Changes to an antibody Fv against a bacterial glutaredoxin family protein

Target, a bacterial glutaredoxin family protein (possibly one domain of it): MNLTLLGRQACHLCDKAADALAALRDEFHLVVTSVDIDGHDDLVRDFGVRIPVVLGPDGEVLAEGIVTEAKLAMEFGRLCE

Starting Fv, with heavy (HC) and light (LC) chains each numbered sequentially: VH: QVQLVQSGAEVKKPGSSVKVSCKASGGLFSIYNYSWVRQAPGQGLEWMGWIMPLTGITNYAQKFQGRVIITADESSNTAYMELNSLKSEDTAVYYCAKREVEKRYDSSGTYWEVKEIWGQGTMVTVSS VL: DIVLTQTPLSLPVSLGDQASISCRSSQSLLESDGYSFLHWYLQKPGQSPKLLIYKISNRISGVPDRFSGSGSGTDFTLKISRVEAEDLGVYFCSQTTLDGIATFGAGTKLELK

A model of the two together, with the target as the first chain:
């Protein structure tokens, strides 16, 4: 399952989101690509105050802000429904 | 409001290549997958592959692996499909499409709203 | 690769009839590795395909409630309770994996008798 993590450098909540994704990687066969939004004006406009943002395979926002393993596991289950 | 506008029809000789463009307007470009699907005259739909412009990640149908190159240009909000070593059986209408999925909330709880937008299609004719 | 087999390939109807289109997958879409989801499309003459039903039974916004999808595993059905002229065209089932790999059925032409 291909996921995108939108974030910034020097972002504590982004680091926590990355840790939560890493903890679930093997269970859900995750392939996570991290993107620094500061290179993308449209992403800064739409996501700048919302990061970290976890995007699903179809661009769906699965989690944002405070991202936990429990929240992610629930949302991954909904994708499979 | 979101639209996908494709490049015009092309006539090609066997052994040549074609590159079809798909320009997106009216929304975010880079975070969605752009798929390419073709339809030979009087035939069904055949998925070729997709790209996520933000990451550059691609996935190709096995049938087209090695002949298809899908790219994207974030500066122009345009996805491209290049098909090489053309044969007469590659004569088809080529479509681009994107799927947008958004989280919505109403009185019944959280649900996913799905929009799928297709380009108008590009006829590619391969003949001698 | 998952193969989708649609039946019938042609479905002649009168307006107001109920129509039923079957899609059968070569393997269960519920198998553990790479979950797959079934969708339905309508392609009207001279137009691009349009998504009607997402993930078996979820109608896309603007799709009339006379369309319903059902099924699980390998067997899926699209039903139209009361065919209208705007419903004529070719219906495709499609499956997608979580990685976005897709296949299509061969199509079912819904046409007037």
């Amino acid at each position: 399952m291909n996921l995108t993590l939108l974030g910034r450098q020097a972002c504590h909540l982004c680091d926590k989101a990355a840790d939560a994704l890493a903890a679930l990687r093997d269970e859900f066969h995750l392939v996570v690509t991290s993107v620094d939004i500061d290179g993308h004006d449209d992403l800064v406009r739409d996501f700048g105050v919302r990061i970290p943002v976890v995007l699903g395979p179809d661009g769906e926002v699965l989690a944002e802000g405070i991202v936990t393993e429990a929240k992610l596991a629930m949302e991954f289950g909904r994708l499979c429904e | 409001q979101v639209q996908l506008v494709q490049s015009g029809a092309e006539v090609k000789k066997p052994g040549s290549s074609v590159k079809v463009s798909c320009k997106a307007s009216g929304g975010l470009f880079s975070i969605y997958n752009y798929s390419w699907v073709r339809q030979a005259p009087g035939q069904g739909l055949e998925w070729m592959g997709w790209i996520m412009p933000l990451t550059g990640i691609t996935n190709y149908a096995q049938k087209f692996q090695g002949r298809v190159i899908i790219t994207a240009d974030e500066s122009s909000n345009t996805a491209y499909m290049e098909l090489n070593s053309l044969k007469s059986e590659d004569t088809a209408v080529y479509y681009c499409a994107k799927r947008e999925v958004e989280k919505r909330y109403d009185s019944s709880g959280t649900y996913w709203e799905v929009k799928e937008i297709w380009g108008q299609g590009t006829m590619v004719t391969v003949s001698s | 690769d998952i193969v989708l087999t649609q039946t019938p390939l042609s479905l002649p109807v009168s307006l107001g009839d109920q129509a039923s289109i079957s899609c059968r997958s070569s393997q269960s879409l519920l198998e553990s590795d790479g979950y797959s989801f079934l969708h339905w499309y309508l392609q009207k003459p001279g137009q691009s395909p349009k998504l009607l039903i997402y993930k078996i039974s979820n109608r896309i916004s603007g799709v009339p409630d006379r369309f319903s999808g059902s099924g699980s595993g390998t067997d899926f059905t699209l039903k139209i309770s009361r065919v209208e002229a705007e419903d004529l065209g070719v219906y495709f089932c499609s499956q997608t994996t979580l990685d976005g790999i897709a296949t299509f059925g061969a199509g079912t032409k819904l046409e007037l008798k």

Every structure and every effect on binding described here comes from computation rather than experiment.

Step 1. With LC Y35Q, predicted binding goes down sharply. LC Tyr35, in CDR-L1, rests against Cys80 near the end of the target chain. With glutamine there, the complex cannot be modelled reliably, so there are no new contacts to read. A flexible amide is probably a poor substitute for a broad ring against this cysteine. The starting Fv remains the working design.

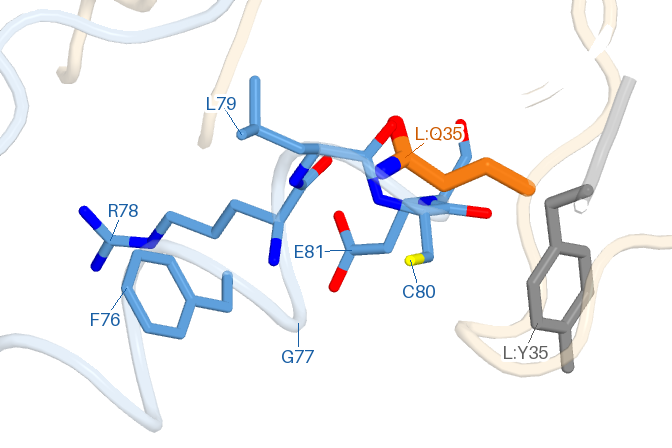
LC Y35Q laid onto the earlier pose near target Leu79, Cys80 and Glu81, with the old side chain gray, the new one orange and target residues blue. Only one of the repeated predictions is pictured each time, with dashes for its possible hydrogen bonds; some don't hold up in repeat predictions, and the text doesn't count them.

Step 2. Logged HC S30E. Predicted affinity for the target: improved. Ser30 in CDR-H1 only grazes target Asp42 and Leu43, whereas the longer glutamate lies against Leu43. It also brings a negative charge close to Asp42, which would ordinarily be a cost. The added packing may outweigh that repulsion. HC Glu30 enters the working design.

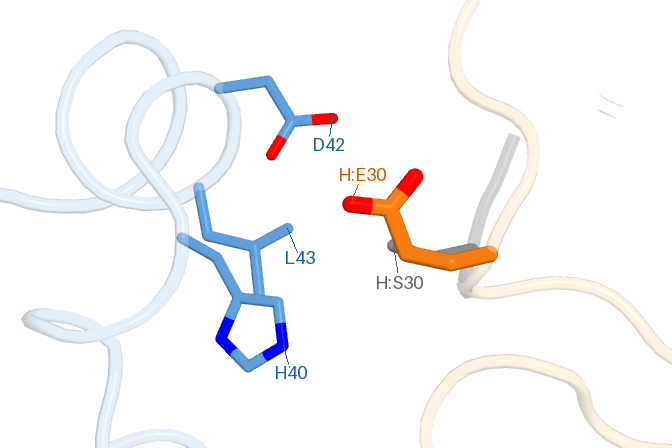
HC S30E beside target His40, Asp42 and Leu43.

Step 3. Re: HC N33K, the variant is predicted to bind far more loosely. Asn33 in CDR-H1 hydrogen bonds to the backbone of target Pro57, and the lysine variant gives no trustworthy placement. A short amide suits a backbone partner at close range, while lysine may be too long for the space, even with the acidic target Asp58 next door. HC Asn33 stays.

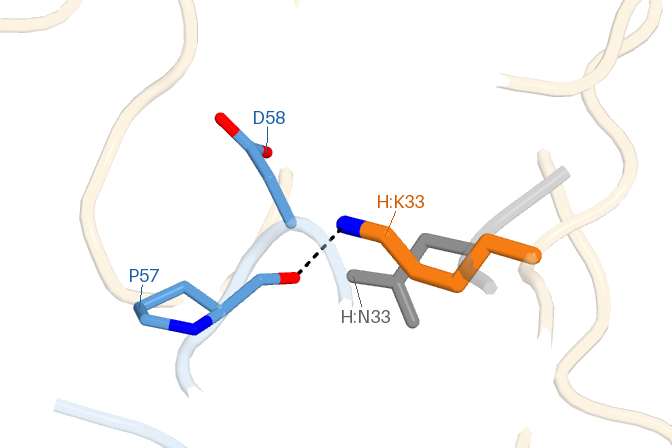
HC N33K beside target Pro57 and Asp58.

Step 4. In the event of HC I31T, affinity is expected to decrease greatly. Ile31 in CDR-H1 sits against target Phe47 and Leu55, a hydrophobic pair. With threonine, the position of the Fv on the target becomes uncertain. Threonine keeps the branched shape but is smaller and carries a hydroxyl, so it probably covers this oily patch less well. The change is dropped.

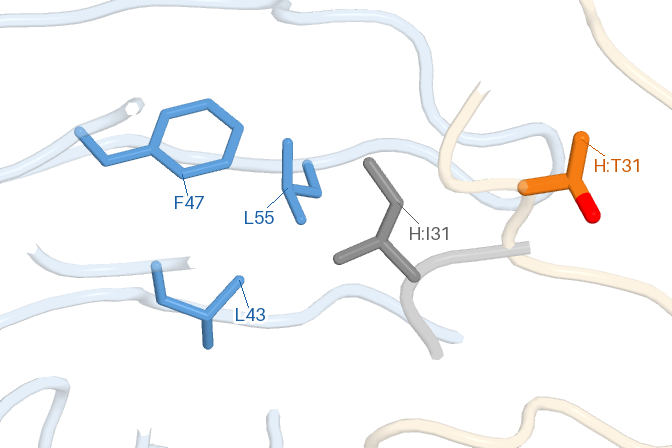
HC I31T laid onto the earlier pose near target Leu43, Phe47 and Leu55.

Step 5. For HC E100K, the predicted binding outlook is strongly negative. Glu100 in CDR-H3 makes only glancing contact with target Asp58, and the lysine variant yields no dependable complex. The contacts do not explain this, since a positive charge near an aspartate looks favorable. The glutamate may help hold its own loop in shape. HC Glu100 stays.

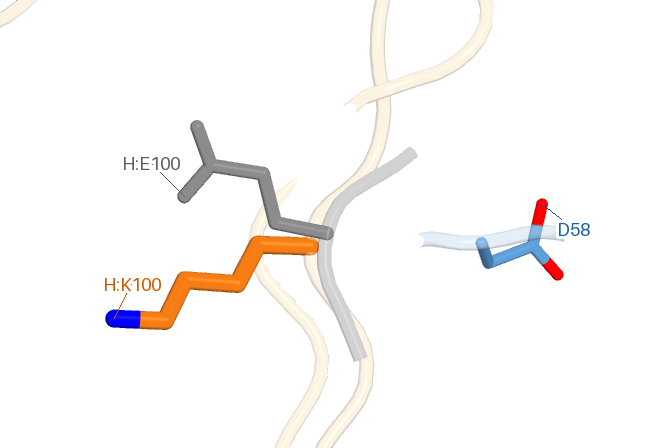
HC E100K laid onto the earlier pose near target Asp58.

Step 6. Entry note: the HC L54P variant is predicted to bind much less tightly than the working design. Leu54 in CDR-H2 nestles against target Val35, His40 and Leu43. With proline, no convincing arrangement emerges. Proline has less reach and restricts the backbone, so lost hydrophobic contact, a distorted loop or both could be responsible. HC Leu54 is kept.

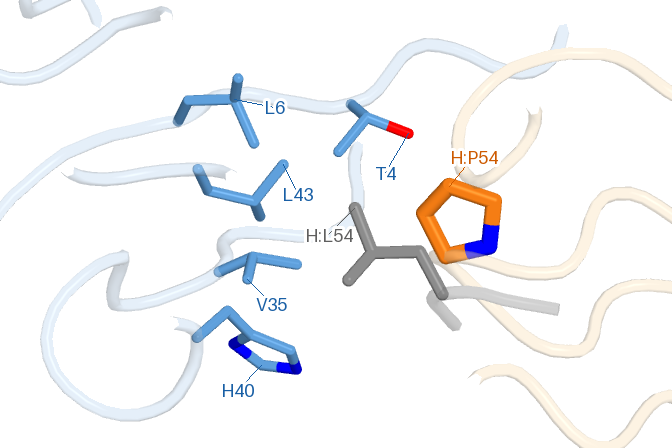
HC L54P laid onto the earlier pose near target Val35, His40 and Leu43.

Step 7. With HC V101L, predicted binding stays put. Val101 in CDR-H3 forms a main-chain hydrogen bond with the backbone of target Asp58 and lies against Asp58 and Glu60. Leucine reproduces all of this. Extra hydrocarbon apparently has little to offer these acidic neighbors, and the working design keeps valine.

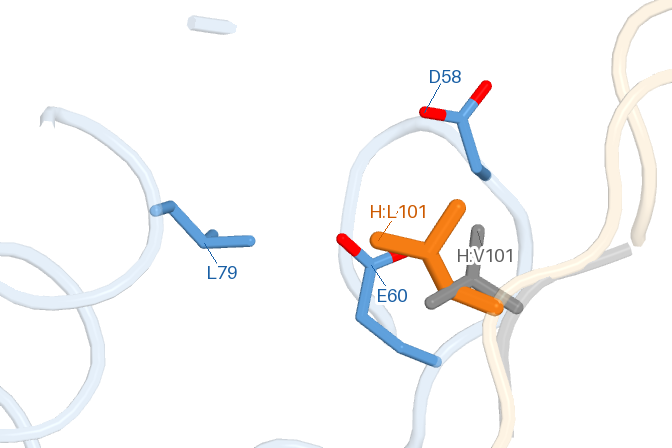
HC V101L beside target Asp58, Glu60 and Leu79.

Step 8. Logged LC F37L. Predicted affinity: much worsened. In the working design, Phe37 in CDR-L1 covers target Leu79 and Cys80. Leucine only brushes Leu79 and gives up Cys80, and a hydrogen bond from HC Thr110 to target Arg78 also disappears. Hydrophobic character alone seems insufficient here; the ring's breadth probably helps seat the end of the target's helix. LC Phe37 stays.

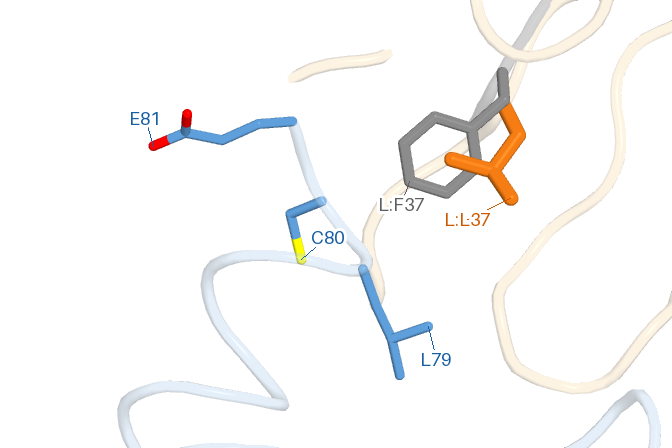
LC F37L beside target Leu79, Cys80 and Glu81.

Step 9. Re: HC V101K, the model has the variant binding more tightly. Lysine preserves valine's backbone hydrogen bond to target Asp58 and its contact with Asp58 and Glu60, and adds salt bridges to both. The hydrogen bond from HC Asn33 to the target Pro57 backbone is lost. Since leucine made no difference here, the gain most likely comes from charge rather than size. HC Lys101 joins Glu30 in the working design.

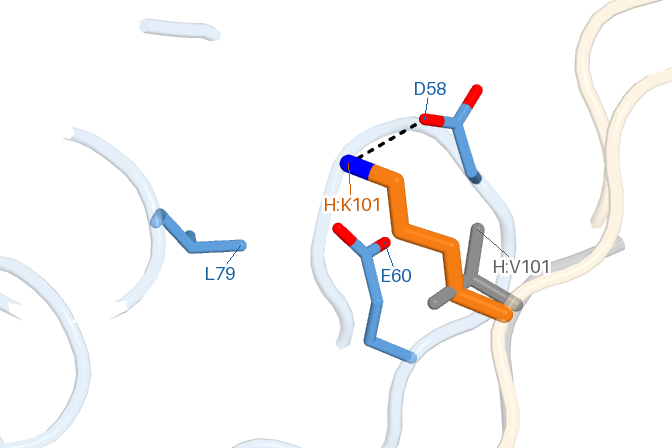
HC V101K beside target Asp58, Glu60 and Leu79.

Step 10. In the event of LC Y35N, computed affinity decreases steeply. Where tyrosine rests on target Cys80, asparagine touches Cys80 and Glu81 and hydrogen bonds to the backbone of Leu79 and Cys80. HC Glu74 also gains a hydrogen bond to target His40. However, LC Leu98 loses contact with target Met1, and LC Asp99 loses its hydrogen bonds to Met1 and Asn2. The Fv appears to shift, trading its hold on the target's N-terminus for these new contacts. Both amides tried here fare badly, which suggests the ring matters. LC Tyr35 stays.

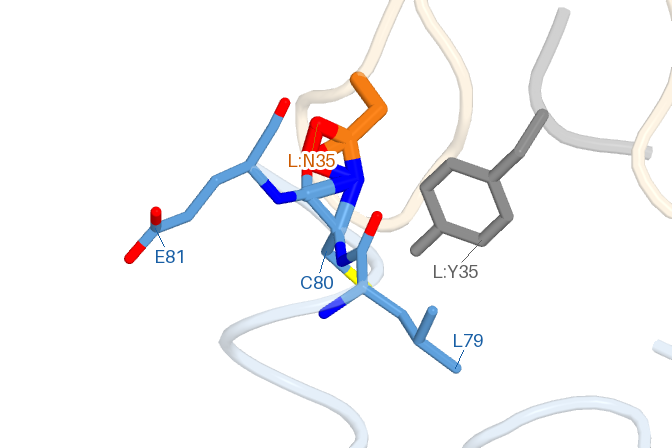
LC Y35N near target Leu79, Cys80 and Glu81, with the old binder laid onto the new pose.

Step 11. For HC K103R, the computed binding outlook is neutral. Lys103 in CDR-H3 forms a salt bridge with target Glu75 while sitting near the like-charged Lys71. Arginine keeps the bridge but lies near target Arg78 instead, and LC Phe37 picks up contact with target Glu81. One repulsion seems to replace another, so either basic residue serves. The working design keeps lysine.

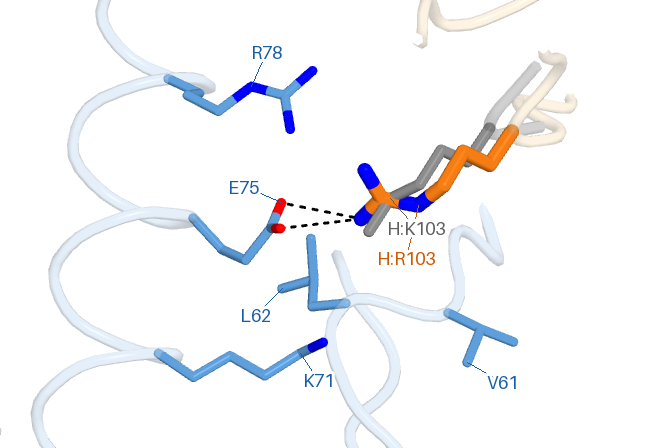
HC K103R beside target Lys71, Glu75 and Arg78.

Step 12. Entry note: the HC L28A variant is expected to bind less tightly than the working design. Leu28 in CDR-H1 lies along a target helix, against Asp42, Asp46 and Phe47. Alanine makes no lasting contact with the target, presumably because its methyl group cannot span the gap. The change is not carried forward.

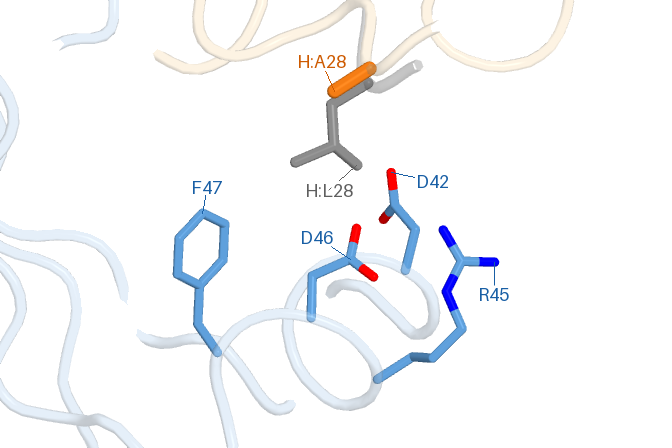
HC L28A beside target Asp42, Asp46 and Phe47.

Step 13. With HC W112K, modelled binding holds about level. Trp112 in CDR-H3 leans on target Glu60 and Leu62. Lysine keeps Glu60, exchanges Leu62 for Arg78 and brings its charge close to that arginine, while LC Phe37 gains contact with target Glu81. Either the gains and losses balance, or the large ring contributes less than its size suggests. HC Trp112 remains.

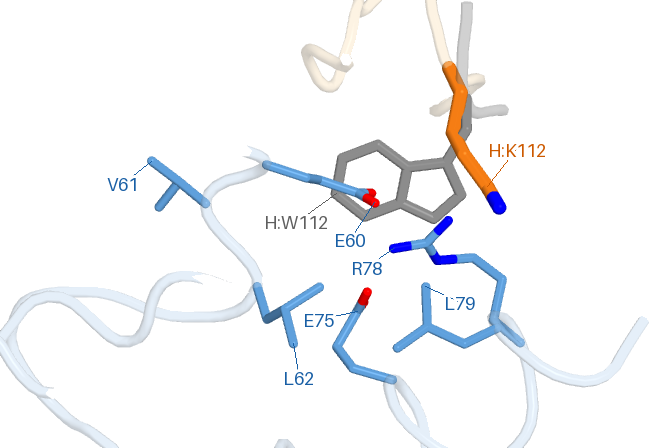
HC W112K beside target Glu60, Leu62 and Arg78.

Step 14. Logged HC L28D. Predicted affinity: severely worsened. Leucine's contacts with target Asp42, Asp46 and Phe47 give way to a complex too uncertain to interpret. Aspartate would put a negative charge beside the target's aspartates and remove nonpolar surface from Phe47. That combination may explain why it fares worse than alanine. HC Leu28 stays.

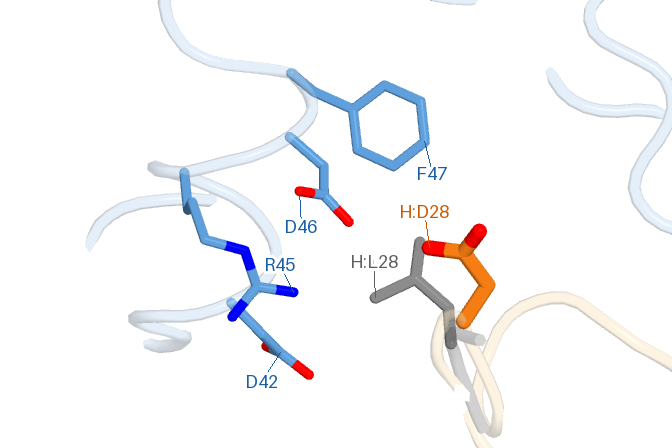
HC L28D laid onto the earlier pose near target Asp42, Asp46 and Phe47.

Step 15. Re: HC L28F, the prediction is looser binding. Phenylalanine retains leucine's contacts with target Asp42, Asp46 and Phe47 and adds Leu43, and HC Asn33 regains its hydrogen bond to the target Pro57 backbone. Across the interface, though, LC Leu98 and Asp99 both let go of target Met1. The bulkier ring may tilt the Fv. Leucine is favored over the smaller, acidic and larger replacements, and it stays.

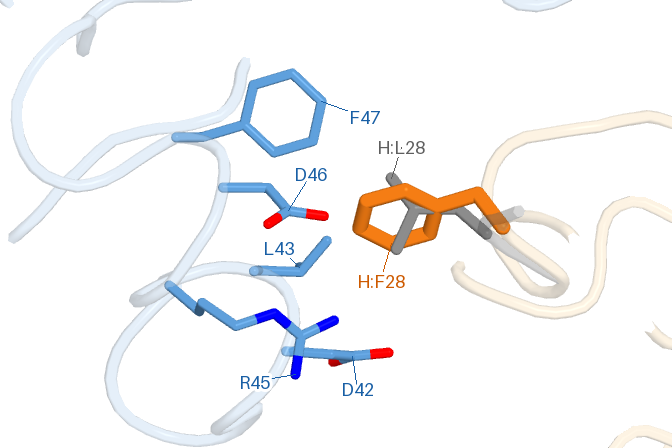
HC L28F beside target Asp42, Leu43, Asp46 and Phe47.

Step 16. In the event of HC T110Y, affinity is predicted to increase. Thr110 in CDR-H3 offers a hydrogen bond to target Arg78. Tyrosine keeps a hydrogen bond there, adds another through the backbone, lies against the arginine and reaches target Glu75 with a further hydrogen bond. A ring tipped with a hydroxyl plausibly suits this site because it supplies both a flat surface and polar reach. HC Tyr110 joins the working design.

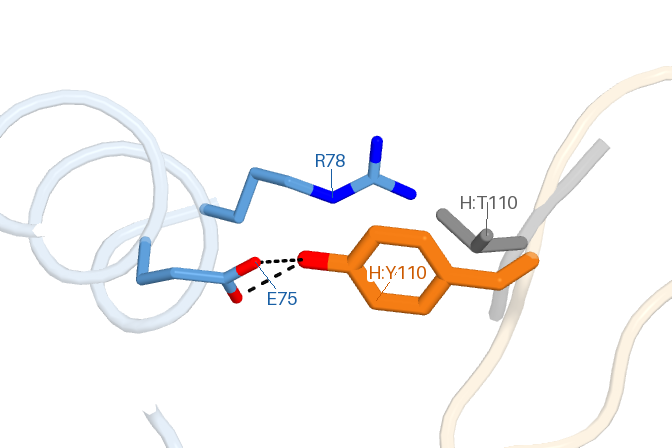
HC T110Y beside target Glu75 and Arg78.

Step 17. For HC K101V, the predicted binding outlook is negative. Going back to valine preserves the backbone hydrogen bond to target Asp58 and the contact with Asp58 and Glu60, but removes the salt bridges. HC Asn33 recovers its hydrogen bond to the target Pro57 backbone, apparently without making up the loss. This mirrors step 9 and supports the value of the charge with HC Tyr110 present. HC Lys101 is retained.

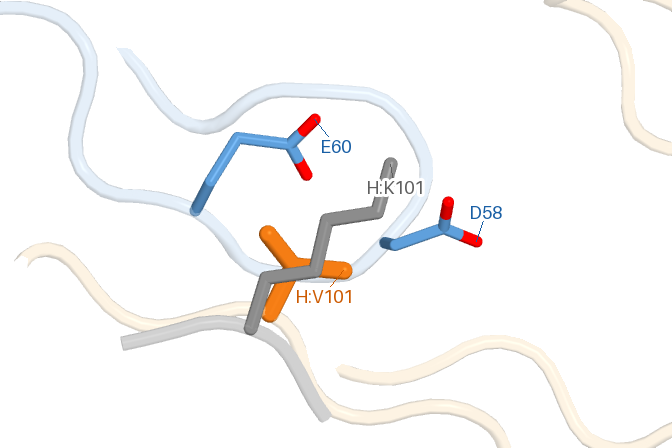
HC K101V beside target Asp58 and Glu60.

The best design overall carries HC S30E/V101K/T110Y and an unchanged LC. It is predicted to bind far better than the starting Fv, and its interface is modelled with confidence.

Final sequence: VH: QVQLVQSGAEVKKPGSSVKVSCKASGGLFEIYNYSWVRQAPGQGLEWMGWIMPLTGITNYAQKFQGRVIITADESSNTAYMELNSLKSEDTAVYYCAKREKEKRYDSSGYYWEVKEIWGQGTMVTVSS VL: DIVLTQTPLSLPVSLGDQASISCRSSQSLLESDGYSFLHWYLQKPGQSPKLLIYKISNRISGVPDRFSGSGSGTDFTLKISRVEAEDLGVYFCSQTTLDGIATFGAGTKLELK

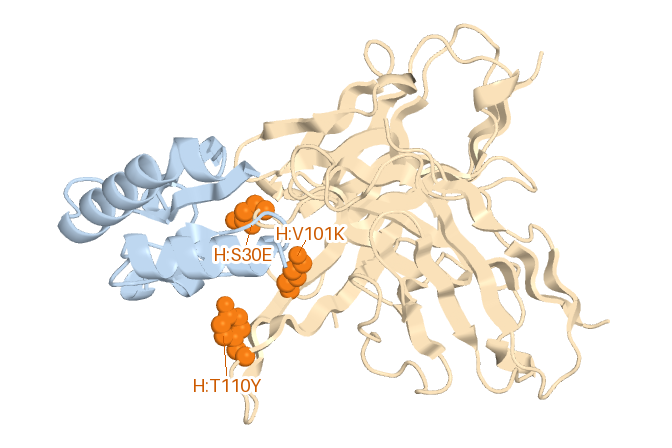
The whole final complex, with the target pale blue, the binder pale orange and the side chains that differ from the start as orange spheres.

Against this target, the predictions favor medium-sized aliphatic side chains in the first two HC loops: Leu28 along target Asp42, Asp46 and Phe47, Ile31 on target Leu55, and Leu54 against target Val35, His40 and Leu43. HC Glu30 adds reach toward target Leu43 despite the nearby acid, and the short HC Asn33 suits the spot beside target Pro57.

In CDR-H3, they favor side chains matched to the target's charged surface. HC Lys101 pairs with target Asp58 and Glu60, lysine or arginine at HC 103 meets target Glu75, and HC Tyr110 engages target Glu75 and Arg78. HC 112 accepts tryptophan or lysine. On the LC, they favor aromatic rings at 35 and 37 around target Cys80. Contact between CDR-L3 and the target's N-terminus also looks worth preserving, since its loss accompanies weaker predicted binding.

The predictions argue against replacing those LC rings with amides at 35 or leucine at 37, and against alanine, aspartate or phenylalanine at HC 28, threonine at HC 31 and proline at HC 54. They also discourage adding positive charge simply because a target acid is close: lysine is favored at HC 101, where it forms salt bridges, and strongly disfavored at HC 33 and HC 100.